# Fitting a minibinder to a helix on a DUF3024 protein

The surface in question is the exposed side of a helix near the start of a DUF3024 domain-containing protein from Chloroflexota. It mixes hydrophobic side chains with polar and charged ones, and strands and loops form its rim.

Target sequence: MNPTEYLIVIKTTIVANPIIASHQITRQRSSDYDAYIRVIASFIDNSRLEIMEYARITVEDDMELTRYSYHWMDSDNNLLIRWDNAEHYPDLPNFPYHLHDGDEKNVVPGEPMNISRVLDLIAERLEK

The binder is a 64-residue miniprotein with three helices.

Starting sequence: MARSYRPFSRAFRRLIALTASRFLKRHSGRAKSRRTRIKLALFQAALDGDDERFYRILDRYFAA

The predicted pose of the binder on its target:
């Protein structure tokens, strides 16, 4: 998979997702070796997700998601959850993967994330 | 930049085809909205292996 194909997978995932009511790509770039995209997705409950992904091609000609931020907020822009891998918390278990749960200062260990996994977690929350 | 068209890799075709199949199953009823019809055309192009039509529809769907 190349960087251009990676961006198409992200866009296709957005188009196919049933809880996304609308979206806007605010930035996208690709080269022969990396890809960057920012998207704002609005959900059927009027919550929003700001998506940022930076991915690089590997020596195996595959794509590695190296930096991401998935910032989920309610209709008043209050933080619900942000999943990211910014290298700010080296002492947390499972560094650099973490999330901010309900409050920017409430940082807990996380797992590696991608857009499909985040959208599945949000969909589960919206079913209740 | 001008749209660069390249043949899809085998792995990429497989991923897009799976996504298209799931979408078409979910929307097996008659879709009337313009937006839904564009999505159906996009995913049918993916299943048809028509890379050029897929790129064209996708770019138009995301164009400002």
């Amino acid at each position: 998979m190349n960087p251009t194909e990676y961006l198409i997978v992200i866009k296709t995932t957005i188009v196919a997702n049933p809880i996304i009511a609308s979206h806007q790509i605010t930035r996208q770039r690709s080269s022969d070796y990396d890809a960057y995209i920012r998207v704002i997705a609005s959900f059927i409950d009027n919550s929003r997700l700001e998506i940022m992904e930076y991915a690089r091609i590997t020596v195996e000609d595959d794509m590695e998601l190296t930096r991401y931020s998935y910032h989920w907020m309610d209709s008043d822009n209050n933080l619900l959850i942000r999943w990211d891998n910014a290298e700010h918390y080296p002492d947390l278990p499972n560094f650099p993967y973490h999330l901010h749960d309900g409050d920017e200062k409430n940082v807990v260990p996380g797992e590696p994330m991608n857009i499909s996994r985040v959208l599945d977690l949000i969909a589960e929350r919206l079913e209740k | 930049m001008a749209r660069s068209y390249r043949p899809f890799s085998r792995a990429f075709r497989r991923l897009i085809a799976l996504t298209a199949s799931r979408f078409l199953k979910r929307h097996s009823g008659r879709a009337k909205s313009r937006r839904t019809r564009i999505k159906l055309a996009l995913f049918q192009a993916a299943l048809d292996g028509d890379d050029e039509r897929f790129y064209r529809i996708l770019d138009r769907y995301f164009a400002a």

Every structure and verdict here comes from computation, and none has been measured.

The target helix presents E5, I8, V9, K11, T12, V15 and A16, with M1, P18, I25, Q28 and D62 around the edges. A script picks changes to the binder, and each mutant is built on and compared with the baseline, meaning the best design so far. At the outset that is the starting design, which has no reliable predicted position on the target.

## The binder's three helices

Q: Give me a call on R26W: keep, cut, or indifferent?

A: Cut; predicted binding worsens. The change replaces a flexible, positive side chain in binder helix 1 with a bulky aromatic one. Tryptophan can bury a lot of surface, but neither version docks convincingly, so there are no contacts to explain the loss.

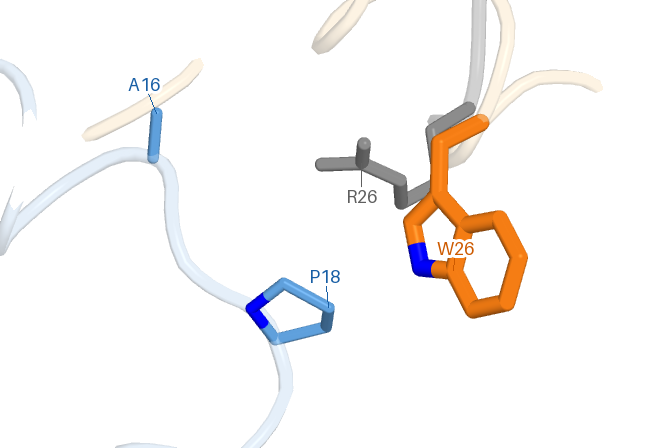
R26W near target A16 and P18, with the old side chain in gray, the new one in orange and target residues in blue. These views use one predicted model apiece and draw its polar contacts as dashes; only those that persist from model to model count as bonds in the text.

Q: What does K39R+F43M+F62H do to the binder's affinity for the target?

A: Lowers it, by prediction. Helix 2 keeps a positive charge at position 39 and loses a ring at 43, while helix 3 gets a more polar ring at 62. With the placement still uncertain, no single change can be blamed.

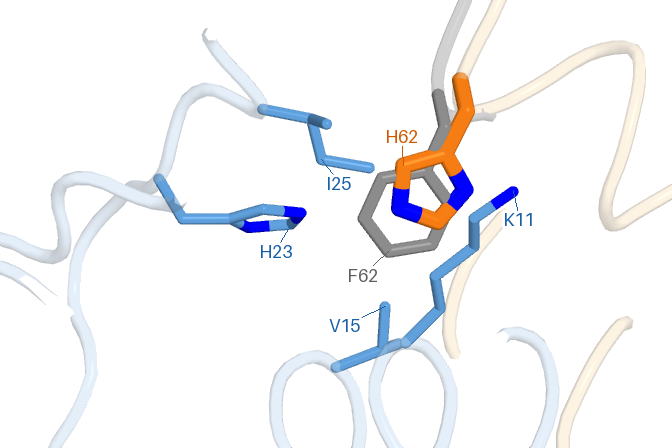
F62H with target K11, V15, H23 and I25.

Q: Evaluate F12D: better binder, worse binder, or equivalent?

A: A worse binder, as modelled. A large hydrophobic residue in helix 1 becomes a small, negative one. Aspartate is costly to bury and a poor helix former, although without a trustworthy complex either explanation is a guess.

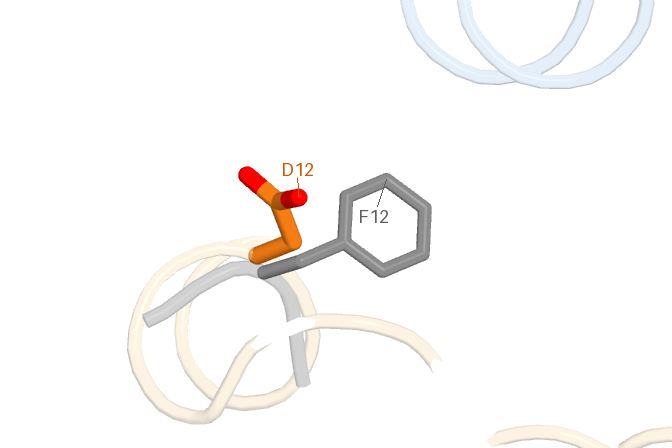
F12D, with the old binder laid onto the new pose and no target residue close enough to draw.

Q: Weaker or stronger: the binder with I16R+F23N+Y61W?

A: Predicted to be weaker. Helix 1 trades two hydrophobic side chains for polar ones, and helix 3 gets a larger ring. The mutant finds no definite position on the target, so the cause stays open.

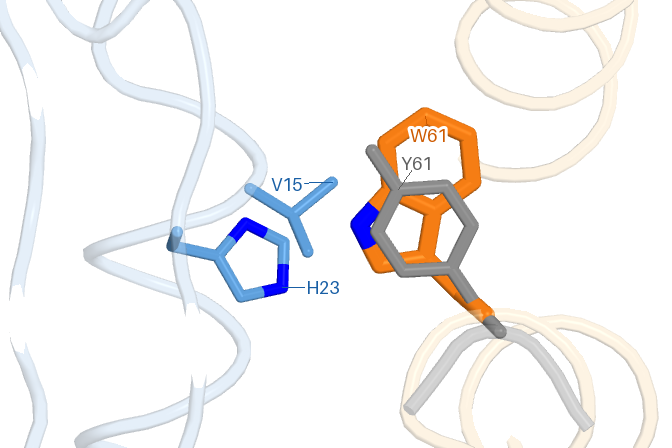
Y61W with target V15 and H23.

Q: Keep, cut, or indifferent: what's the call on R35N?

A: Indifferent; computed binding is flat. Removing this positive charge from helix 2 leaves the docking as uncertain as before. The starting design remains the baseline.

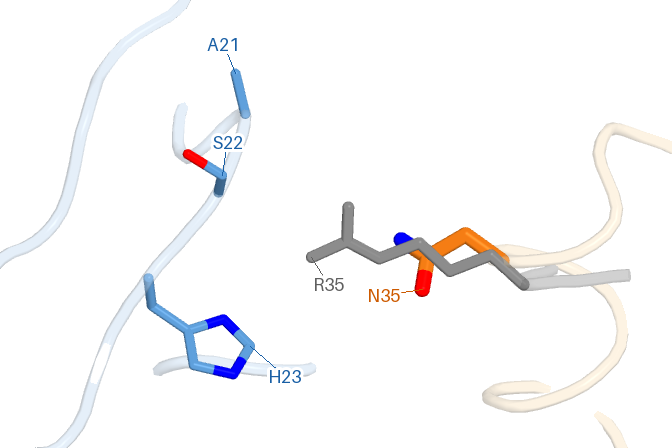
R35N with target A21, S22 and H23.

## Helix 1 and the loop leading into it

Q: What does A11R do to affinity?

A: Raises the predicted affinity. The binder now settles into a credible position, with R11 in helix 1 forming a salt bridge to target D62. Arginine has the reach and positive charge that alanine lacks, and pairing with an acid on the rim plausibly helps orient the whole binder. A11R joins the baseline.

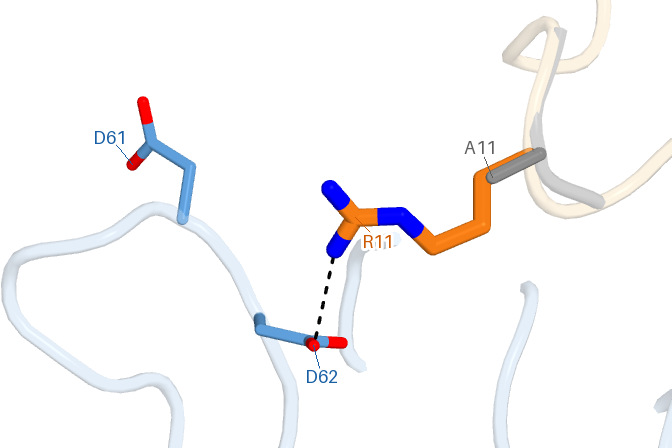
A11R with target D61 and D62.

Q: Evaluate F23L: better, worse, or equivalent?

A: Worse, in the prediction. In the baseline, F23 of binder helix 1 rests against target A16, and with leucine the complex becomes uncertain again. Alanine barely protrudes from a helix, so covering it may take the reach and breadth of a ring.

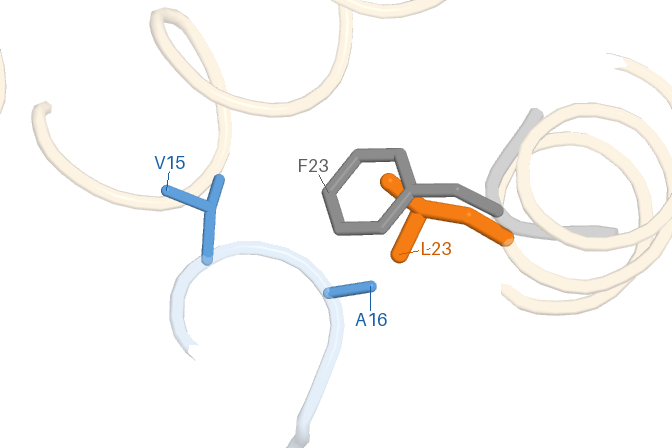
F23L with target V15 and A16.

Q: Weaker or stronger: the binder with P7E?

A: Weaker, as computed. P7, in the binder's opening loop, only grazes target E5, yet the mutant loses its defined position. Glutamate might repel E5, or the loop might need proline's stiffness. So light a contact cannot settle the matter.

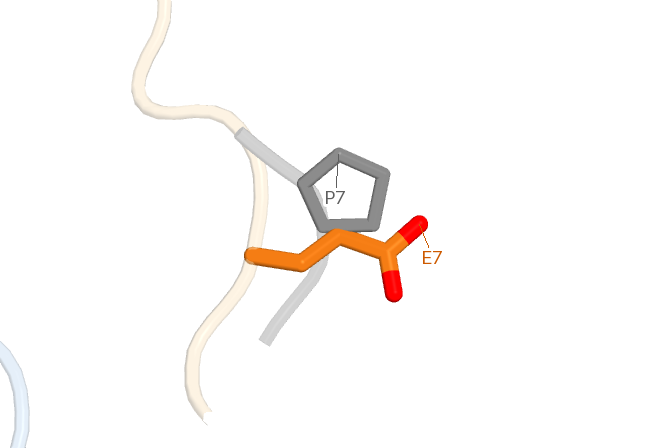
P7E, with the mutant laid onto the earlier design's pose and no target residue close enough to draw.

## The middle of the target helix

Q: Give me a call on L42Y: keep, cut, or indifferent?

A: Keep; predicted binding improves greatly. L42 in binder helix 2 merely brushes target V15, whereas Y42 lies against target T12 and hydrogen-bonds to it. Threonine carries both a methyl and a hydroxyl, and tyrosine seems to suit both.

The binder's far end also rearranges, which may contribute. The backbones of F62 and A63 gain hydrogen bonds to target H23 and Q28, respectively. Meanwhile binder Y61 leaves target V15 and H23, and binder F62 leaves target K11. L42Y is carried forward.

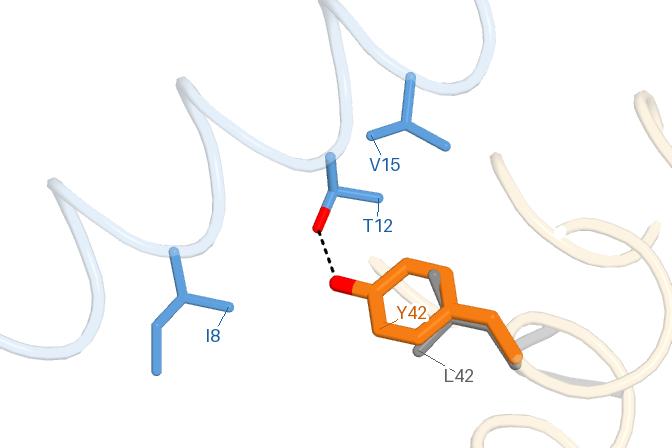
L42Y with target I8, T12 and V15.

Q: What does L58F do to the binder's affinity?

A: Raises it, as modelled. At this helix 3 position, leucine and phenylalanine both sit against target I8 and K11. The partners are the same, so the ring probably fills the space between the isoleucine and the lysine's hydrocarbon stem more fully. The backbone of binder A63 also gains a hydrogen bond to target K11, while that of F62 loses its bond to target H23. L58F enters the baseline.

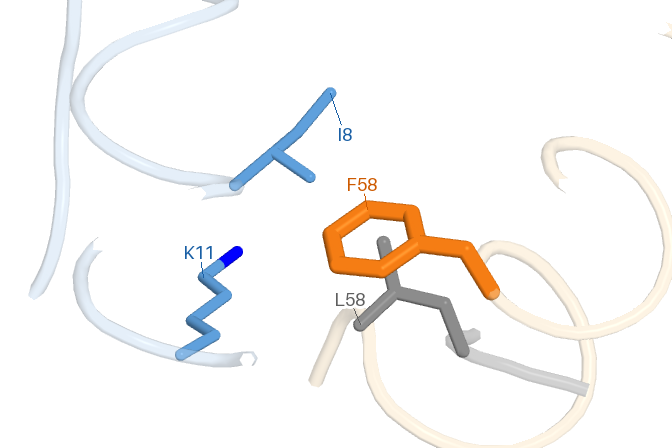
L58F with target I8 and K11.

Q: Evaluate K39E+F54Y+Y55K: better binder, worse binder, or equivalent?

A: A far worse binder, by prediction. In helix 2, E39 still touches target V15 but loses lysine's hydrogen bond to its backbone, since a carboxylate has no hydrogen to donate. In helix 3, K55 gives up the tyrosine's packing against target I8.

Binder Y54 keeps its contact with I8 and adds a hydrogen bond to target T12, and binder L15 picks up target M1. The losses appear to outweigh these gains, though their separate costs are unknown.

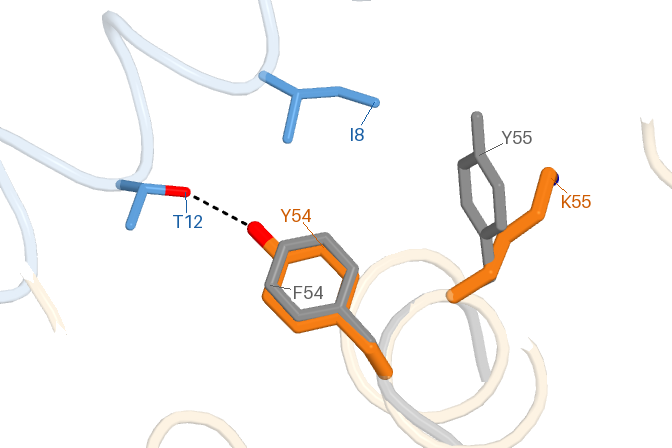
F54Y+Y55K with target I8 and T12.

Q: Weaker or stronger: the binder with F58S?

A: Predicted to be much weaker. Serine has no lasting contact where the ring covered target I8 and K11, and the binder shifts. Its Y42 picks up target V15, and its F54 meets target K11 and T12. However, Y42 loses its hydrogen bond to T12, Y55 leaves I8, and the A63 backbone lets go of K11. Hydrophobic bulk at binder position 58 seems to hold the neighboring contacts in register.

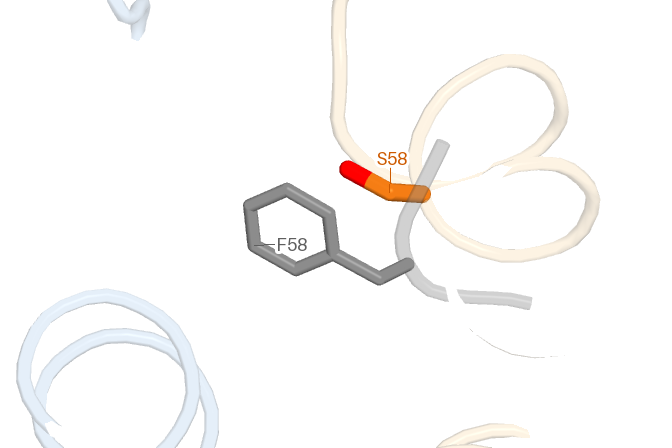
F58S, with the old binder laid onto the new pose and no target residue near enough to show.

## Along the target helix from E5 to A16

Q: What's the call on S9I: keep, cut, or indifferent?

A: Cut; computed binding worsens sharply. S9, in the binder's opening loop, hydrogen-bonds to target E5 through both its backbone and its hydroxyl. Isoleucine hardly reaches E5, and binder R11 also loses its packing on target M1 and its salt bridge to D62. A small polar residue here apparently steadies this whole end of the interface.

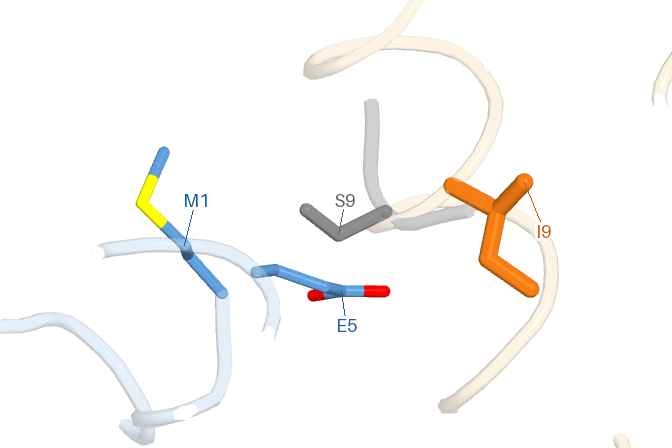
S9I with target M1 and E5.

Q: What does Y42R do to affinity for the target?

A: Lowers the predicted affinity a great deal. The tyrosine that packs against and hydrogen-bonds to target T12 is gone, and the binder can no longer be placed reliably. Arginine can donate hydrogen bonds too, but its charged, flexible chain is probably a poor substitute for a ring in these largely hydrophobic surroundings.

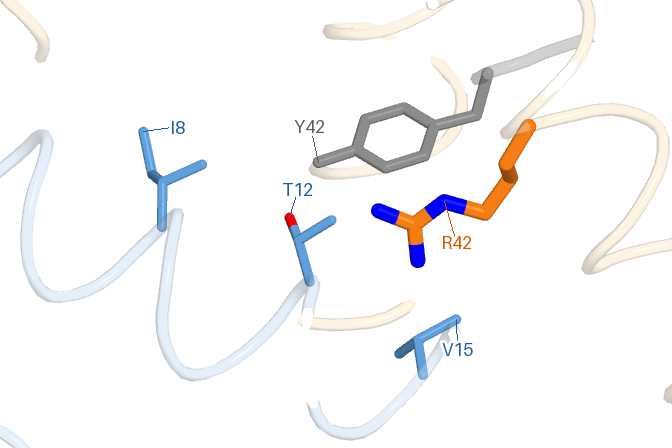
Y42R with target I8, T12 and V15.

Q: Evaluate F12L+R26N+F62R: better, worse, or equivalent?

A: Far worse, as modelled. In the baseline, binder F12 spans target E5, I8 and V9. Binder R26 hydrogen-bonds to the backbone of target A16 and leans on P18, while binder F62 covers target V15. With two side chains shortened and the third made charged, no dependable complex remains. Any of the changes could be responsible.

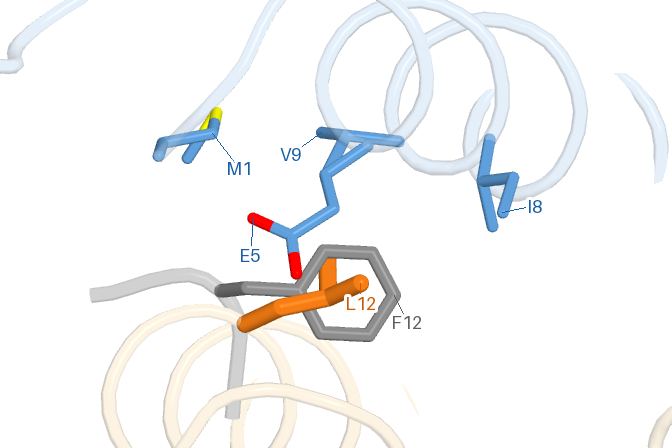
F12L with target M1, E5, I8 and V9.

Q: Weaker or stronger: the binder with F8M+L15I+A64Q?

A: Stronger, by prediction. In helix 1, L15 only skims target M1 and V9, whereas I15 nestles against V9. In the opening loop, M8 touches target E5 more lightly than F8 does, and at the tail Q64 stays as marginal to target I25 and Q28 as alanine.

A closer fit to V9 is a plausible source of the gain, but no mutant tests L15I alone. All three changes pass into the baseline.

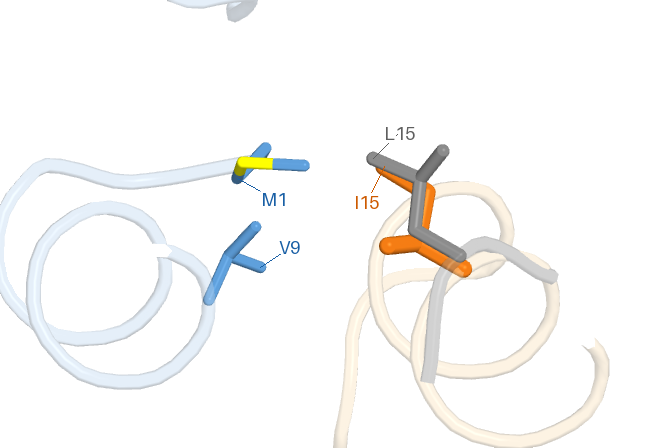
L15I with target M1 and V9.

## Target V15 and the binder's tail

Q: Give me a call on K39F: keep, cut, or indifferent?

A: Cut; expected binding worsens. K39 in helix 2 both packs against target V15 and hydrogen-bonds to its backbone. Phenylalanine keeps only the packing, and binder F43 loses its own contact with V15. Lysine's combination of a greasy stem and a donor tip seems to suit this spot better than a ring does.

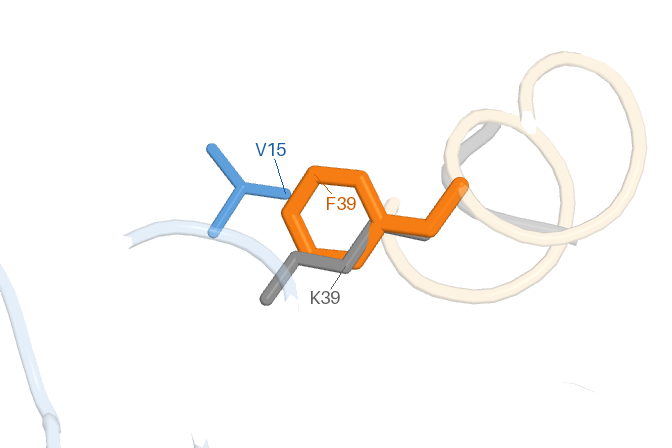
K39F with target V15.

Q: What does A63E do to the binder's affinity?

A: Nothing meaningful; predicted affinity holds steady. This tail residue keeps its backbone hydrogen bonds to target K11 and Q28, and glutamate adds a salt bridge to K11. On a mobile tail, that attraction may only just repay the cost of shedding water and ordering the side chains. The baseline keeps A63.

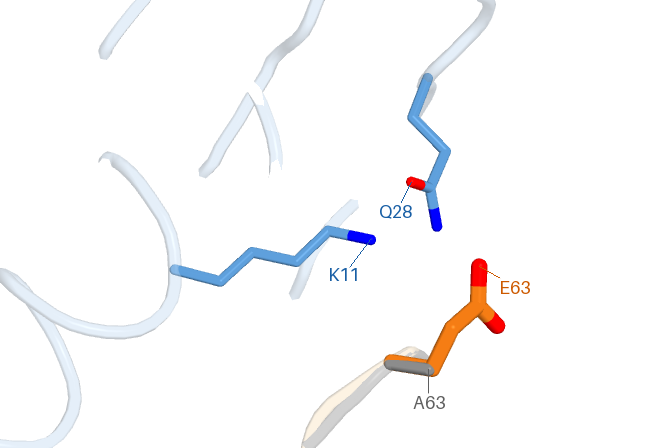
A63E with target K11 and Q28.

Q: Evaluate F62L: better binder, worse binder, or equivalent?

A: Equivalent, as computed. From the end of helix 3, leucine covers target V15 as phenylalanine does, which suggests that this hydrophobic contact has no need of a ring. The baseline keeps F62.

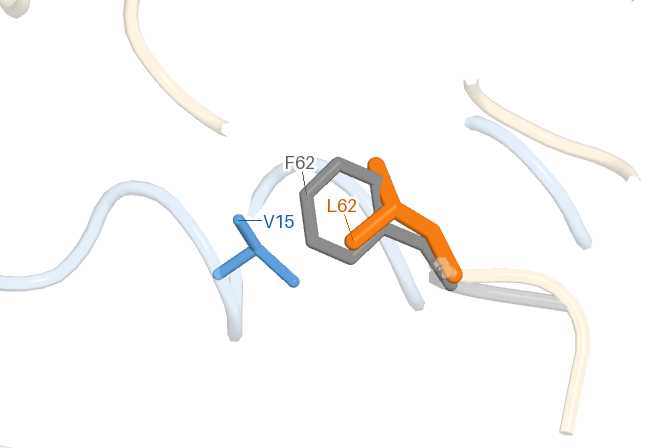
F62L with target V15.

## The whole interface

The best design carries F8M+A11R+L15I+L42Y+L58F+A64Q. It is predicted to bind far better than the starting design, and its interface is modelled with confidence.

Final sequence: MARSYRPMSRRFRRIIALTASRFLKRHSGRAKSRRTRIKLAYFQAALDGDDERFYRIFDRYFAQ

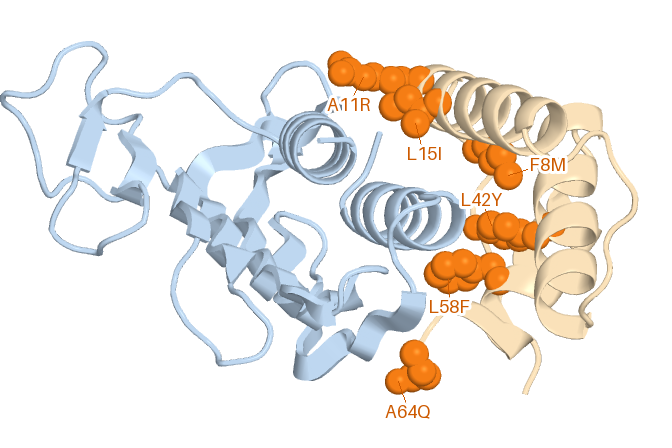
The final complex, with the target in pale blue, the binder in pale orange and side chains that differ from the start as orange spheres.

The predictions favor a binder that covers the target helix with large hydrophobic side chains. Binder F12 and I15 meet target V9, while F12, F54, Y55 and F58 surround target I8. Farther along, binder F23, F43 and F62 cover the patch around target V15 and A16. Phenylalanine does better than leucine at positions 23 and 58, whereas either serves at 62. The standout single gain is tyrosine at 42, which offers target T12 both packing and a hydrogen bond.

Around that core, the predictions favor well-placed polar groups: serine at 9 for target E5, arginine at 11 for target D62, and lysine at 39 for the backbone of target V15. Binder R26 makes a similar bond to the backbone of target A16, though its contribution to the docked complex is not isolated. Position 63 holds target K11 and Q28 through its backbone, so alanine is enough there.

The changes to avoid, by these predictions, are shrinking the rings at 23 and 58, putting arginine at 42, replacing the hydrogen-bonding side chains at 9 and 39 with hydrophobic ones, and swapping the loop proline at 7 for glutamate. In the models, this target rewards a snug hydrophobic cover over its helix, held in place by polar contacts at the edges.